Q: The target is a bacterial phasin domain-containing protein: MANQDVRSEAGNGQASTAAPMPPVLLTSLMDGQREVWATGQHLVEEGFSFVLRRLDAQREFFSGLADAKDPEALARLNRAFWDRASADYTGEFEEVARSVQGLVERMQPHDRAA

The starting antibody Fv is: VH: QVQLKESGPGLVAPSQSLSITCTVSGFSLTSYLVNWVRQPPGKGLEWLGMINSFGIAFYNSALKSRLSISKDNSKSQVFLKMNSLHTDDTARYYCARGFFYVMDYWGQGTTLTVSS VL: DIQMTQSPASLSASVGETVTITCRASGNIYNLLAWYQQKQGKSPQLLVYYANQLADGVPSRFSGSGSGTQYSLKINSLQPEDFGSYYCQHFRRPPYTFGGGTKLEIK

The two are predicted to dock like this:
């Protein structure tokens, strides 16, 4: 416990007080931070777009409920609503997963050396 | 009955501005979004943009510096404005209702000719 | 932006034949794809939504299929009223781009 804590913090004292980073290490850290930030920005934009799509779908659904005159109209409305919902939720989950996986792959040292 | 009808100037000189109005009936603009699409003579369809039920507009990336989409819910009208016209903007312009984004009802379209 | 590549650009076929038109998206569109038919001189009309759902009034000889980035529209037993242009469009996120279109001519 204490040895692991001391080992993990040994670099902290040097890194926080004096030792300049080697140029290669500094560039790698800056690239990593840029990749994390870019991924986060993309996910925020996807989240806003997703929310807007779901709000629009909800308003269309309630208007369609108010306008539906027969069971077939209700069936068409219900199918359209849930088909869009299924695609939106599936697409959002997979986009998040793909973005995170892509970030992890770009952060790996093998990919950086290539 | 869901209907959309475009009206515009027909002929406009280059470098001037276009304003086309889409008048809708049979549905509320507070409940459905409306798309704008154009088709140059003998060519395919090009999505220009849309305005959602909340009044938020989205645009074709290549044209967004010249486009403005707005609406008046109480008049059941959607407006397309395009600045700095070129002869390449000659096309038939359509508005279409979104049905969970898919365009289920289209207007008849109005032709714009940009010629000096 | 997601680009749609539609093929073929033109197609000639006889009445009674089966034809297939394809669209490829530059990224996954999660079945958020529609097919439209445009007869000469008319406005486009919705044929298929969400890749495989027929719009109301569309004959069952039309069918849509596909997933991910590749999608198809199939027309069985081609009829004289089926000639015209066909377009795909995605709805994943703006801009909602169209494919380049397929002009179907009947011999």
């Amino acid at each position: 416990m204490a040895n692991q804590d001391v080992r993990s913090e040994a670099g902290n004292g040097q890194a926080s007080t004096a030792a300049p980073m080697p140029p290669v290490l500094l560039t790698s850290l800056m690239d990593g931070q840029r990749e994390v930030w870019a991924t986060g920005q993309h996910l925020v934009e996807e989240g806003f777009s997703f929310v807007l799509r779901r709000l629009d779908a909800q308003r269309e659904f309630f208007s369609g409920l108010a306008d539906a005159k027969d069971p077939e109209a209700l069936a068409r409305l219900n199918r359209a609503f849930w088909d869009r919902a299924s695609a939106d939720y599936t697409g959002e989950f997979e986009e998040v997963a793909r973005s995170v996986q892509g970030l992890v792959e770009r952060m790996q040292p093998h990919d950086r050396a290539a | 009955q869901v209907q959309l009808k475009e009206s515009g100037p027909g002929l406009v000189a280059p470098s001037q501005s276009l304003s086309i109005t889409c008048t809708v009936s049979g549905f509320s603009l507070t409940s459905y979004l409306v798309n704008w699409v154009r088709q140059p003579p003998g060519k395919g369809l090009e999505w220009l943009g849309m305005i959602n039920s909340f009044g938020i507009a989205f645009y074709n990336s290549a044209l967004k510096s010249r486009l403005s989409i707005s609406k008046d819910n109480s008049k059941s009208q959607v407006f397309l404005k395009m600045n700095s016209l070129h002869t390449d903007d000659t096309a038939r312009y359509y508005c279409a209702r979104g049905f969970f984004y898919v365009m289920d009802y289209w207007g008849q379209g109005t032709t714009l000719t940009v010629s000096s | 932006d997601i680009q749609m590549t539609q093929s073929p650009a033109s197609l000639s076929a006889s009445v009674g034949e089966t034809v297939t038109i394809t669209c490829r998206a530059s990224g996954n569109i999660y079945n958020l794809l529609a097919w439209y038919q445009q007869k000469q001189g008319k406005s486009p009309q919705l044929l298929v939504y969400y890749a495989n759902q027929l719009a109301d009034g569309v004959p069952s000889r039309f069918s849509g299929s596909g997933s991910g980035t590749q999608y198809s529209l199939k027309i069985n037993s081609l009829q004289p009223e089926d000639f015209g242009s066909y377009y795909c469009q995605h709805f994943r996120r703006p801009p909602y781009t169209f494919g380049g279109g397929t002009k179907l001519e009947i011999k």

A: The structures and effects discussed here are computed predictions, plausible but not verified by measurement.

Q: Numbering each chain sequentially, with H: and L: for the binder's heavy and light chains and no prefix for the target, should L:Tyr50→Lys be avoided?

A: Yes, predicted binding drops sharply. In CDR-L2, L:Tyr50 rests against Ala80, Asp83 and Arg84 on a target helix. Lysine probably loses that broad ring contact while bringing positive charge near Arg84, though the variant has no reliable pose to confirm this. The starting design remains the incumbent.

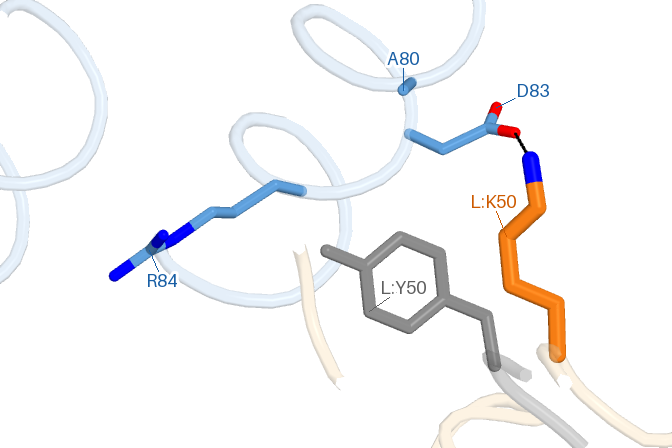
L:Tyr50→Lys, with the old side chain gray, the new one orange, and target residues Ala80, Asp83 and Arg84 blue. The close-ups each come from a single predicted structure, whose polar contacts are dashed; a bond that most other predictions lack is treated as absent in the text.

Q: Can the H:Ser31→Gln/H:Phe99→Asn/L:Tyr30→Leu variant out-bind the incumbent?

A: No, it is predicted to fall short. In the incumbent, H:Ser31 hydrogen-bonds to Ser63, H:Phe99 touches Ala80, and L:Tyr30 lies over Gly91 and Glu94. Removing two rings may cost packing, but the new placement is uncertain and no swap can be blamed individually.

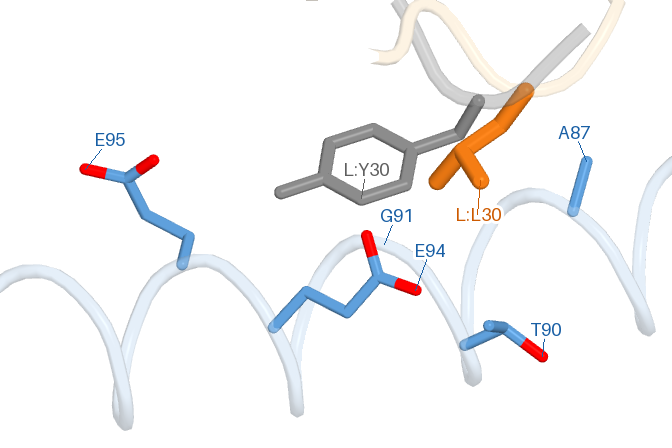
L:Tyr30→Leu with target residues Ala87, Thr90, Gly91, Glu94 and Glu95.

Q: Good or bad for binding: H:Phe99→Glu/L:Arg93→His?

A: Very bad, in the prediction. H:Phe99 sits against Ala80, while L:Arg93 only grazes Glu46. The variant cannot be placed confidently, but a carboxylate at H:99 could be unwelcome between nonpolar Ala80 and acidic Glu60. The histidine may also contribute.

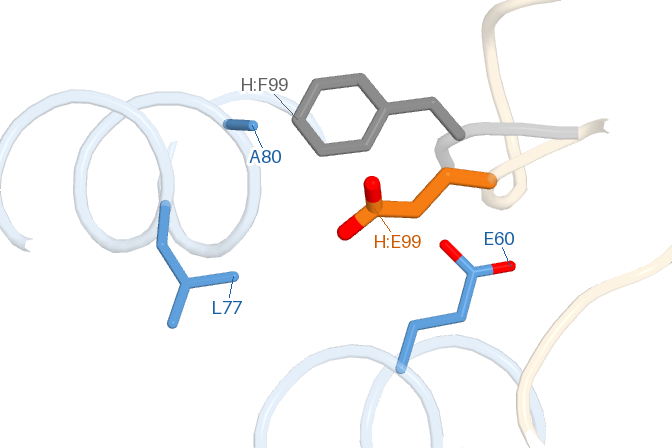
H:Phe99→Glu, laid onto the earlier pose, with target residues Glu60, Leu77 and Ala80.

Q: Compare the H:Phe100→Trp variant with the incumbent: which binds more tightly?

A: The incumbent is predicted to. H:Phe100, in CDR-H3, nestles among Ala57, Glu60, Phe61, Leu77, Ala80, Phe81 and Arg84, and its backbone hydrogen-bonds to Glu60. With tryptophan, no convincing arrangement emerges, suggesting that this largely hydrophobic pocket fits a phenyl ring better than a bulkier indole.

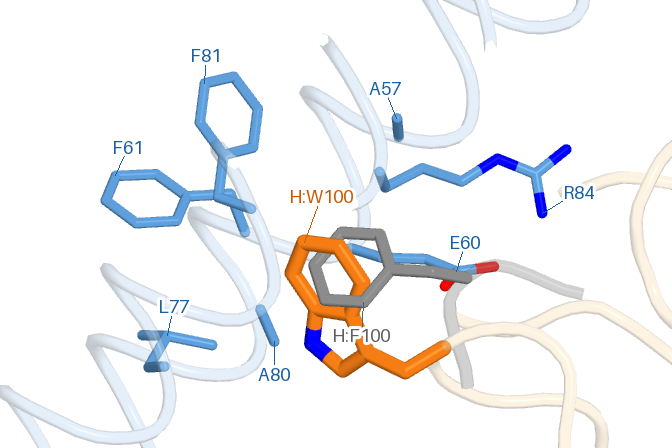
H:Phe100→Trp with target residues including Ala57, Phe61, Leu77 and Phe81.

Q: Does H:Thr30→Tyr/H:Tyr101→Gln push affinity up or down?

A: Predicted affinity goes far down. The backbone of H:Thr30 hydrogen-bonds to Arg59, and H:Tyr101 lies against Arg53 and Arg84 while hydrogen-bonding to Asp56. Glutamine offers those arginines no aromatic face, and tyrosine at H:30 may crowd its loop. Without a dependable pose, both explanations are tentative.

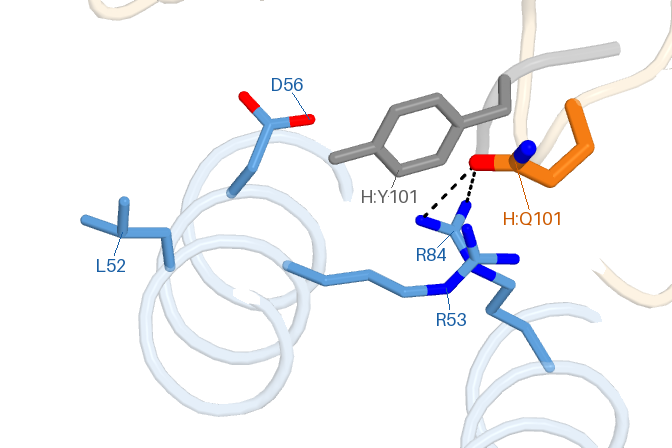
H:Tyr101→Gln with target residues Leu52, Arg53, Asp56 and Arg84.

Q: Relative to the incumbent, would H:Phe99→Ser/H:Phe100→Asp be expected to raise or lower binding?

A: Lower it, most likely. H:Ser99 gives up Ala80 and merely brushes Glu60. H:Asp100 retains only Arg84 from the pocket, through packing and a backbone hydrogen bond. The H:Tyr101 hydrogen bond to Asp56 and the L:Asp56 salt bridge to Arg76 also disappear. Small polar side chains seem poor substitutes for these rings.

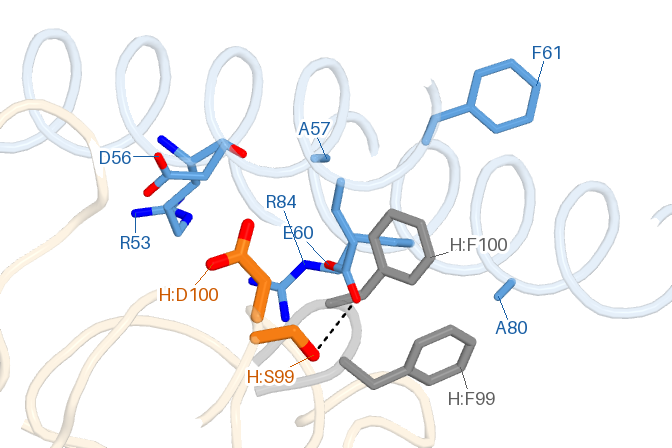
H:Phe99→Ser/H:Phe100→Asp with target residues including Glu60, Phe61, Ala80 and Arg84.

Q: Should L:Arg92→Tyr be avoided?

A: No, it boosts predicted binding and gives a new incumbent. L:Arg92, in CDR-L3, sits close to the similarly charged Arg53. Tyrosine removes that likely repulsion, settles against Gly91 and makes a backbone hydrogen bond to Arg84. Glycine, having no side chain, plausibly leaves room for a ring against the helix.

Elsewhere, L:Gln53 gains a hydrogen bond to Arg79, and L:Arg93 forms a salt bridge with Glu46, although it also approaches Arg53.

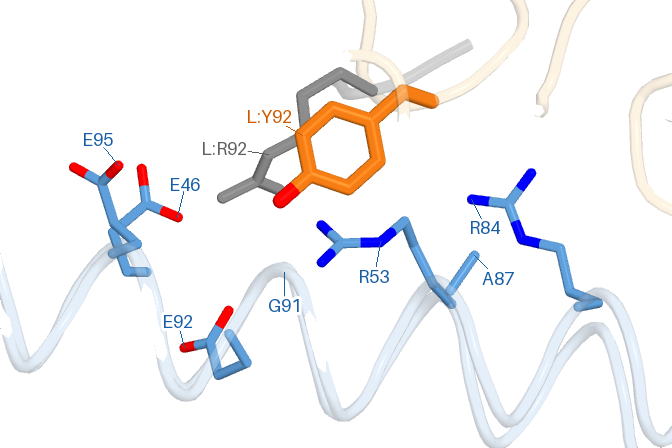
L:Arg92→Tyr with target residues including Glu46, Arg53, Arg84 and Gly91.

Q: Can the H:Ser53→Glu/H:Phe54→Leu/H:Phe99→Asp variant out-bind this incumbent?

A: No, its computed binding falls far short. In this incumbent, H:Phe54 covers Leu55, Asp56 and Arg59, H:Ser53 lightly touches Asp56 and Arg59, and H:Phe99 skims Glu60. The new contacts are unresolved, but adding acids near Asp56 and Glu60 could cause repulsion, and leucine may cover less of the helix.

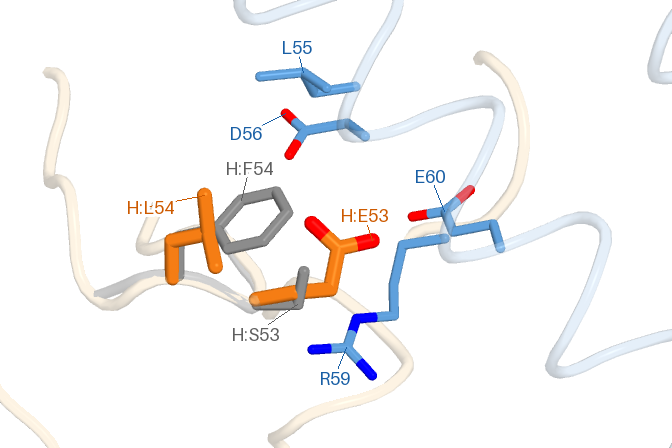
H:Ser53→Glu/H:Phe54→Leu, laid onto the earlier pose, with target residues Leu55, Asp56, Arg59 and Glu60.

Q: Good or bad for binding: H:Tyr101→Phe/L:Leu32→Ala?

A: Good, as modelled, and both swaps carry forward. H:Phe101 stays against Arg53 and Arg84 but loses the hydrogen bond to Asp56. L:Ala32 gives up leucine's contacts with Arg84 and Ala87. H:Ser53 gains a backbone hydrogen bond to Asp56, while L:Tyr50 leaves Ala80.

These changes are mostly losses, so the contacts don't readily explain the gain. They do suggest that the hydroxyl at H:101 is dispensable.

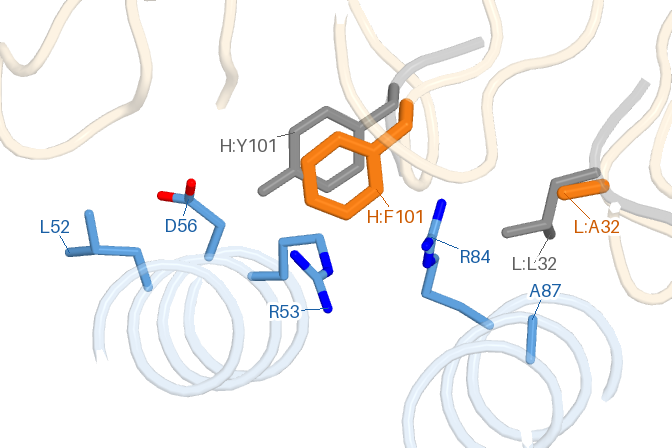
H:Tyr101→Phe/L:Leu32→Ala with target residues Leu52, Arg53, Asp56, Arg84 and Ala87.

Q: Which binds more tightly, the H:Ser53→His/H:Phe100→Tyr/L:Arg93→Phe variant or the incumbent?

A: The incumbent, by a wide predicted margin. There, H:Ser53 hydrogen-bonds to Asp56 and Arg59, H:Phe100 fills its pocket, and L:Arg93 forms salt bridges with Glu46 and Glu92. The variant finds no clear seat. Histidine may be too bulky, tyrosine may bury a hydroxyl, and phenylalanine cannot form salt bridges, but their effects can't be separated.

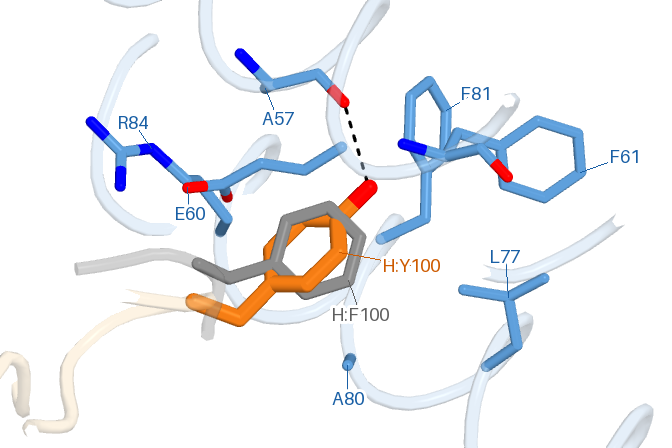
H:Phe100→Tyr with target residues including Glu60, Phe61, Leu77 and Phe81.

Q: In your view, does H:Phe100→Leu/L:Tyr49→Val/L:Tyr50→Lys move affinity up or down?

A: Steeply down in the prediction, and the binder sits differently. H:Leu100 is out of the pocket, only brushing Glu46, Glu92 and Glu95. Framework residue L:49 loses its faint contact with Arg76 and Ala80. L:Lys50 pairs with Glu46, whereas tyrosine lies on Asp83 and Arg84. The new salt bridge apparently cannot repay the lost packing.

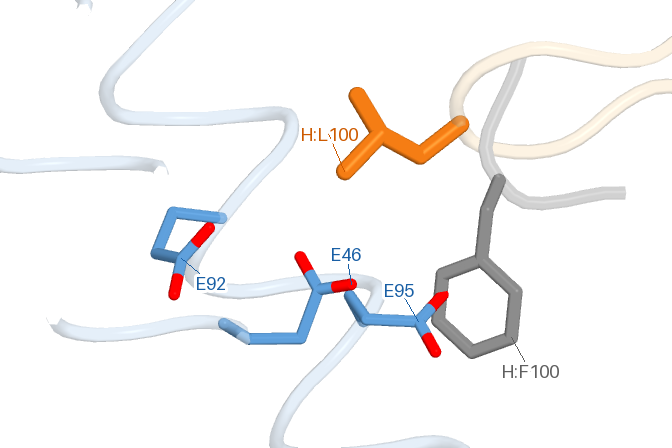
H:Phe100→Leu, with the old binder laid onto the new pose, and target residues Glu46, Glu92 and Glu95.

Q: Would H:Ser53→Glu/H:Phe58→Leu be expected to raise or lower binding relative to the incumbent?

A: Lower it greatly, most likely. H:Phe58 has no consistent target contact in the incumbent, so suspicion falls on replacing H:Ser53, a hydrogen-bond partner of Asp56, with a longer side chain that could repel it. However, the variant's geometry is uncertain, and H:Phe58 could matter indirectly.

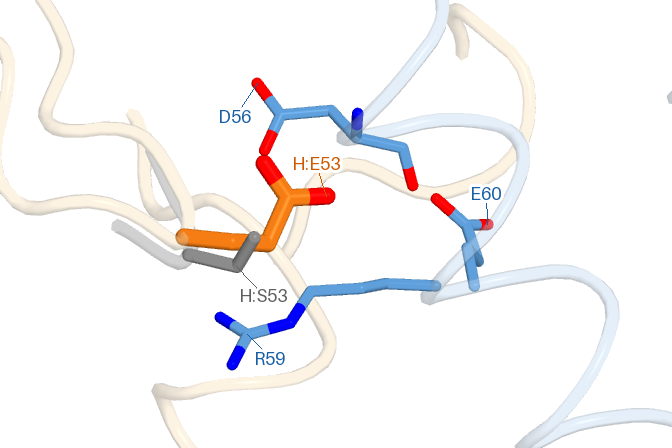
H:Ser53→Glu, laid onto the earlier pose, with target residues Asp56, Arg59 and Glu60.

Q: Should H:Asn52→Ser/H:Ile56→Val/L:Arg93→Lys be avoided?

A: No, modelled binding improves, and this becomes the incumbent. H:Ser52 hardly reaches Asp56, losing asparagine's hydrogen bond and packing, while H:Val56 keeps isoleucine's contact with Leu52. L:Lys93 retains the salt bridge to Glu46, drops the one to Glu92, and lies along Glu46 and Arg53. Its neighbour L:Tyr92 gains a hydrogen bond to the backbone of Gly91.

Lysine may fit beside Arg53 more comfortably than arginine does, but the credit belongs to the three swaps together.

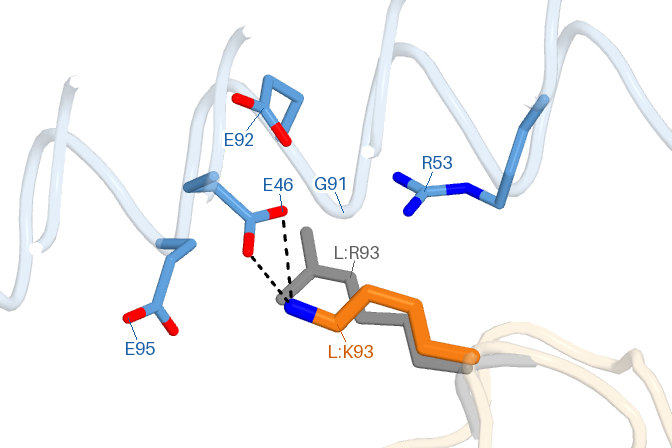
L:Arg93→Lys with target residues Glu46, Arg53, Gly91, Glu92 and Glu95.

Q: Can the H:Phe101→Tyr/L:Tyr50→Lys/L:Phe91→Arg variant out-bind the incumbent?

A: No, it is predicted to fall far short. All three incumbent residues meet Arg84: H:Phe101 and L:Tyr50 by packing, L:Phe91 through a backbone hydrogen bond. No trustworthy pose results. Since earlier incumbents accommodate H:Tyr101, the positive charges added around Arg84 are the likelier problem, especially as L:Tyr50→Lys also fares badly alone.

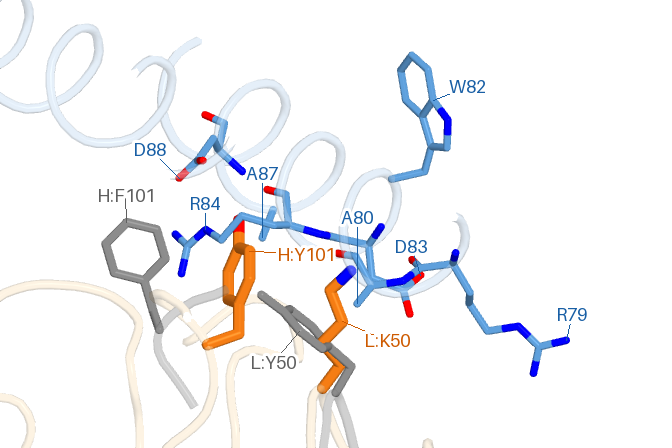
H:Phe101→Tyr/L:Tyr50→Lys, laid onto the earlier pose, with target residues including Ala80, Asp83, Arg84 and Ala87.

Q: Good or bad for binding: H:Phe54→Ile/H:Phe101→Ile?

A: Very bad, as computed. H:Ile54 keeps Leu52 and Arg59 but loses Leu55 and Asp56, and H:Ile101 keeps Arg84 but loses Arg53. The backbone hydrogen bond from H:Ser53 to Arg59 also goes. Hydrophobicity alone seems insufficient, with a flat ring's reach mattering at one or both positions.

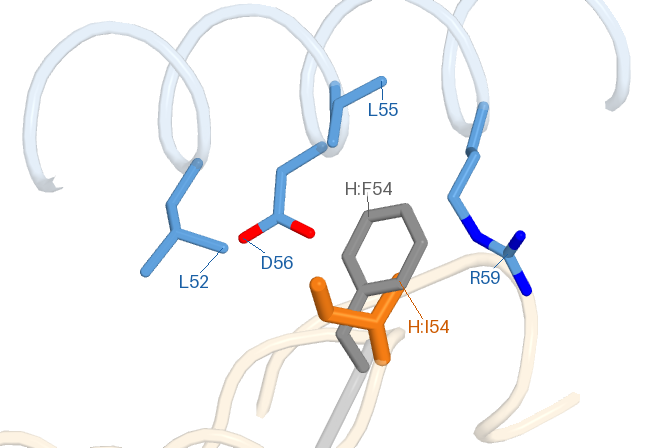
H:Phe54→Ile with target residues Leu52, Leu55, Asp56 and Arg59.

Q: Which design comes out best overall?

A: The one carrying H:Asn52→Ser/H:Ile56→Val/H:Tyr101→Phe/L:Leu32→Ala/L:Arg92→Tyr/L:Arg93→Lys. It is predicted to bind far better than the start, with moderate confidence in its interface.

Its sequence is: VH: QVQLKESGPGLVAPSQSLSITCTVSGFSLTSYLVNWVRQPPGKGLEWLGMISSFGVAFYNSALKSRLSISKDNSKSQVFLKMNSLHTDDTARYYCARGFFFVMDYWGQGTTLTVSS VL: DIQMTQSPASLSASVGETVTITCRASGNIYNALAWYQQKQGKSPQLLVYYANQLADGVPSRFSGSGSGTQYSLKINSLQPEDFGSYYCQHFYKPPYTFGGGTKLEIK

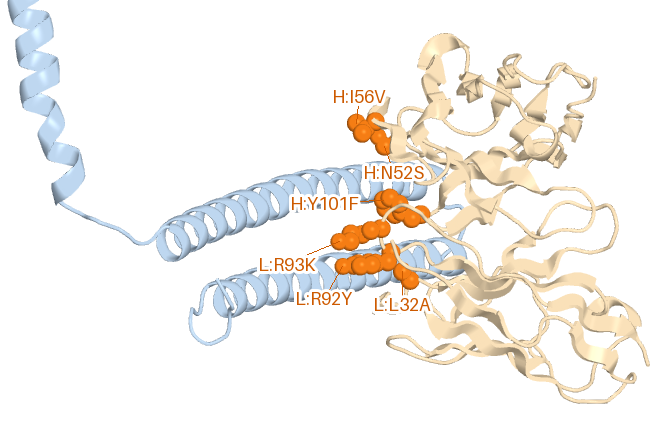
The whole final complex, with the target pale blue, the binder pale orange, and side chains that differ from the start as orange spheres.

Q: What does this target want from a binder?

A: The predictions favor aromatic rings against its helices: H:Phe100 in the pocket lined by Phe61, Leu77 and Phe81, L:Tyr50 over Asp83 and Arg84, and L:Tyr92 on Gly91. Single swaps support each of these.

Combined swaps point, less directly, to phenylalanine at H:54 along the helix from Leu52 to Arg59, at H:99 by Ala80, and at H:101 against Arg53 and Arg84. They also favor a small hydrogen-bonding serine at H:53 for Asp56 and Arg59, and a positive side chain at L:93 for Glu46. Smaller residues appear acceptable at H:52, H:56 and L:32.

The predictions disfavor positive charge at L:50 and L:92, probably also at L:91, and variants with acids at H:53 or H:99. They also argue against enlarging H:Phe100 or trading the central rings for aliphatic or small polar side chains.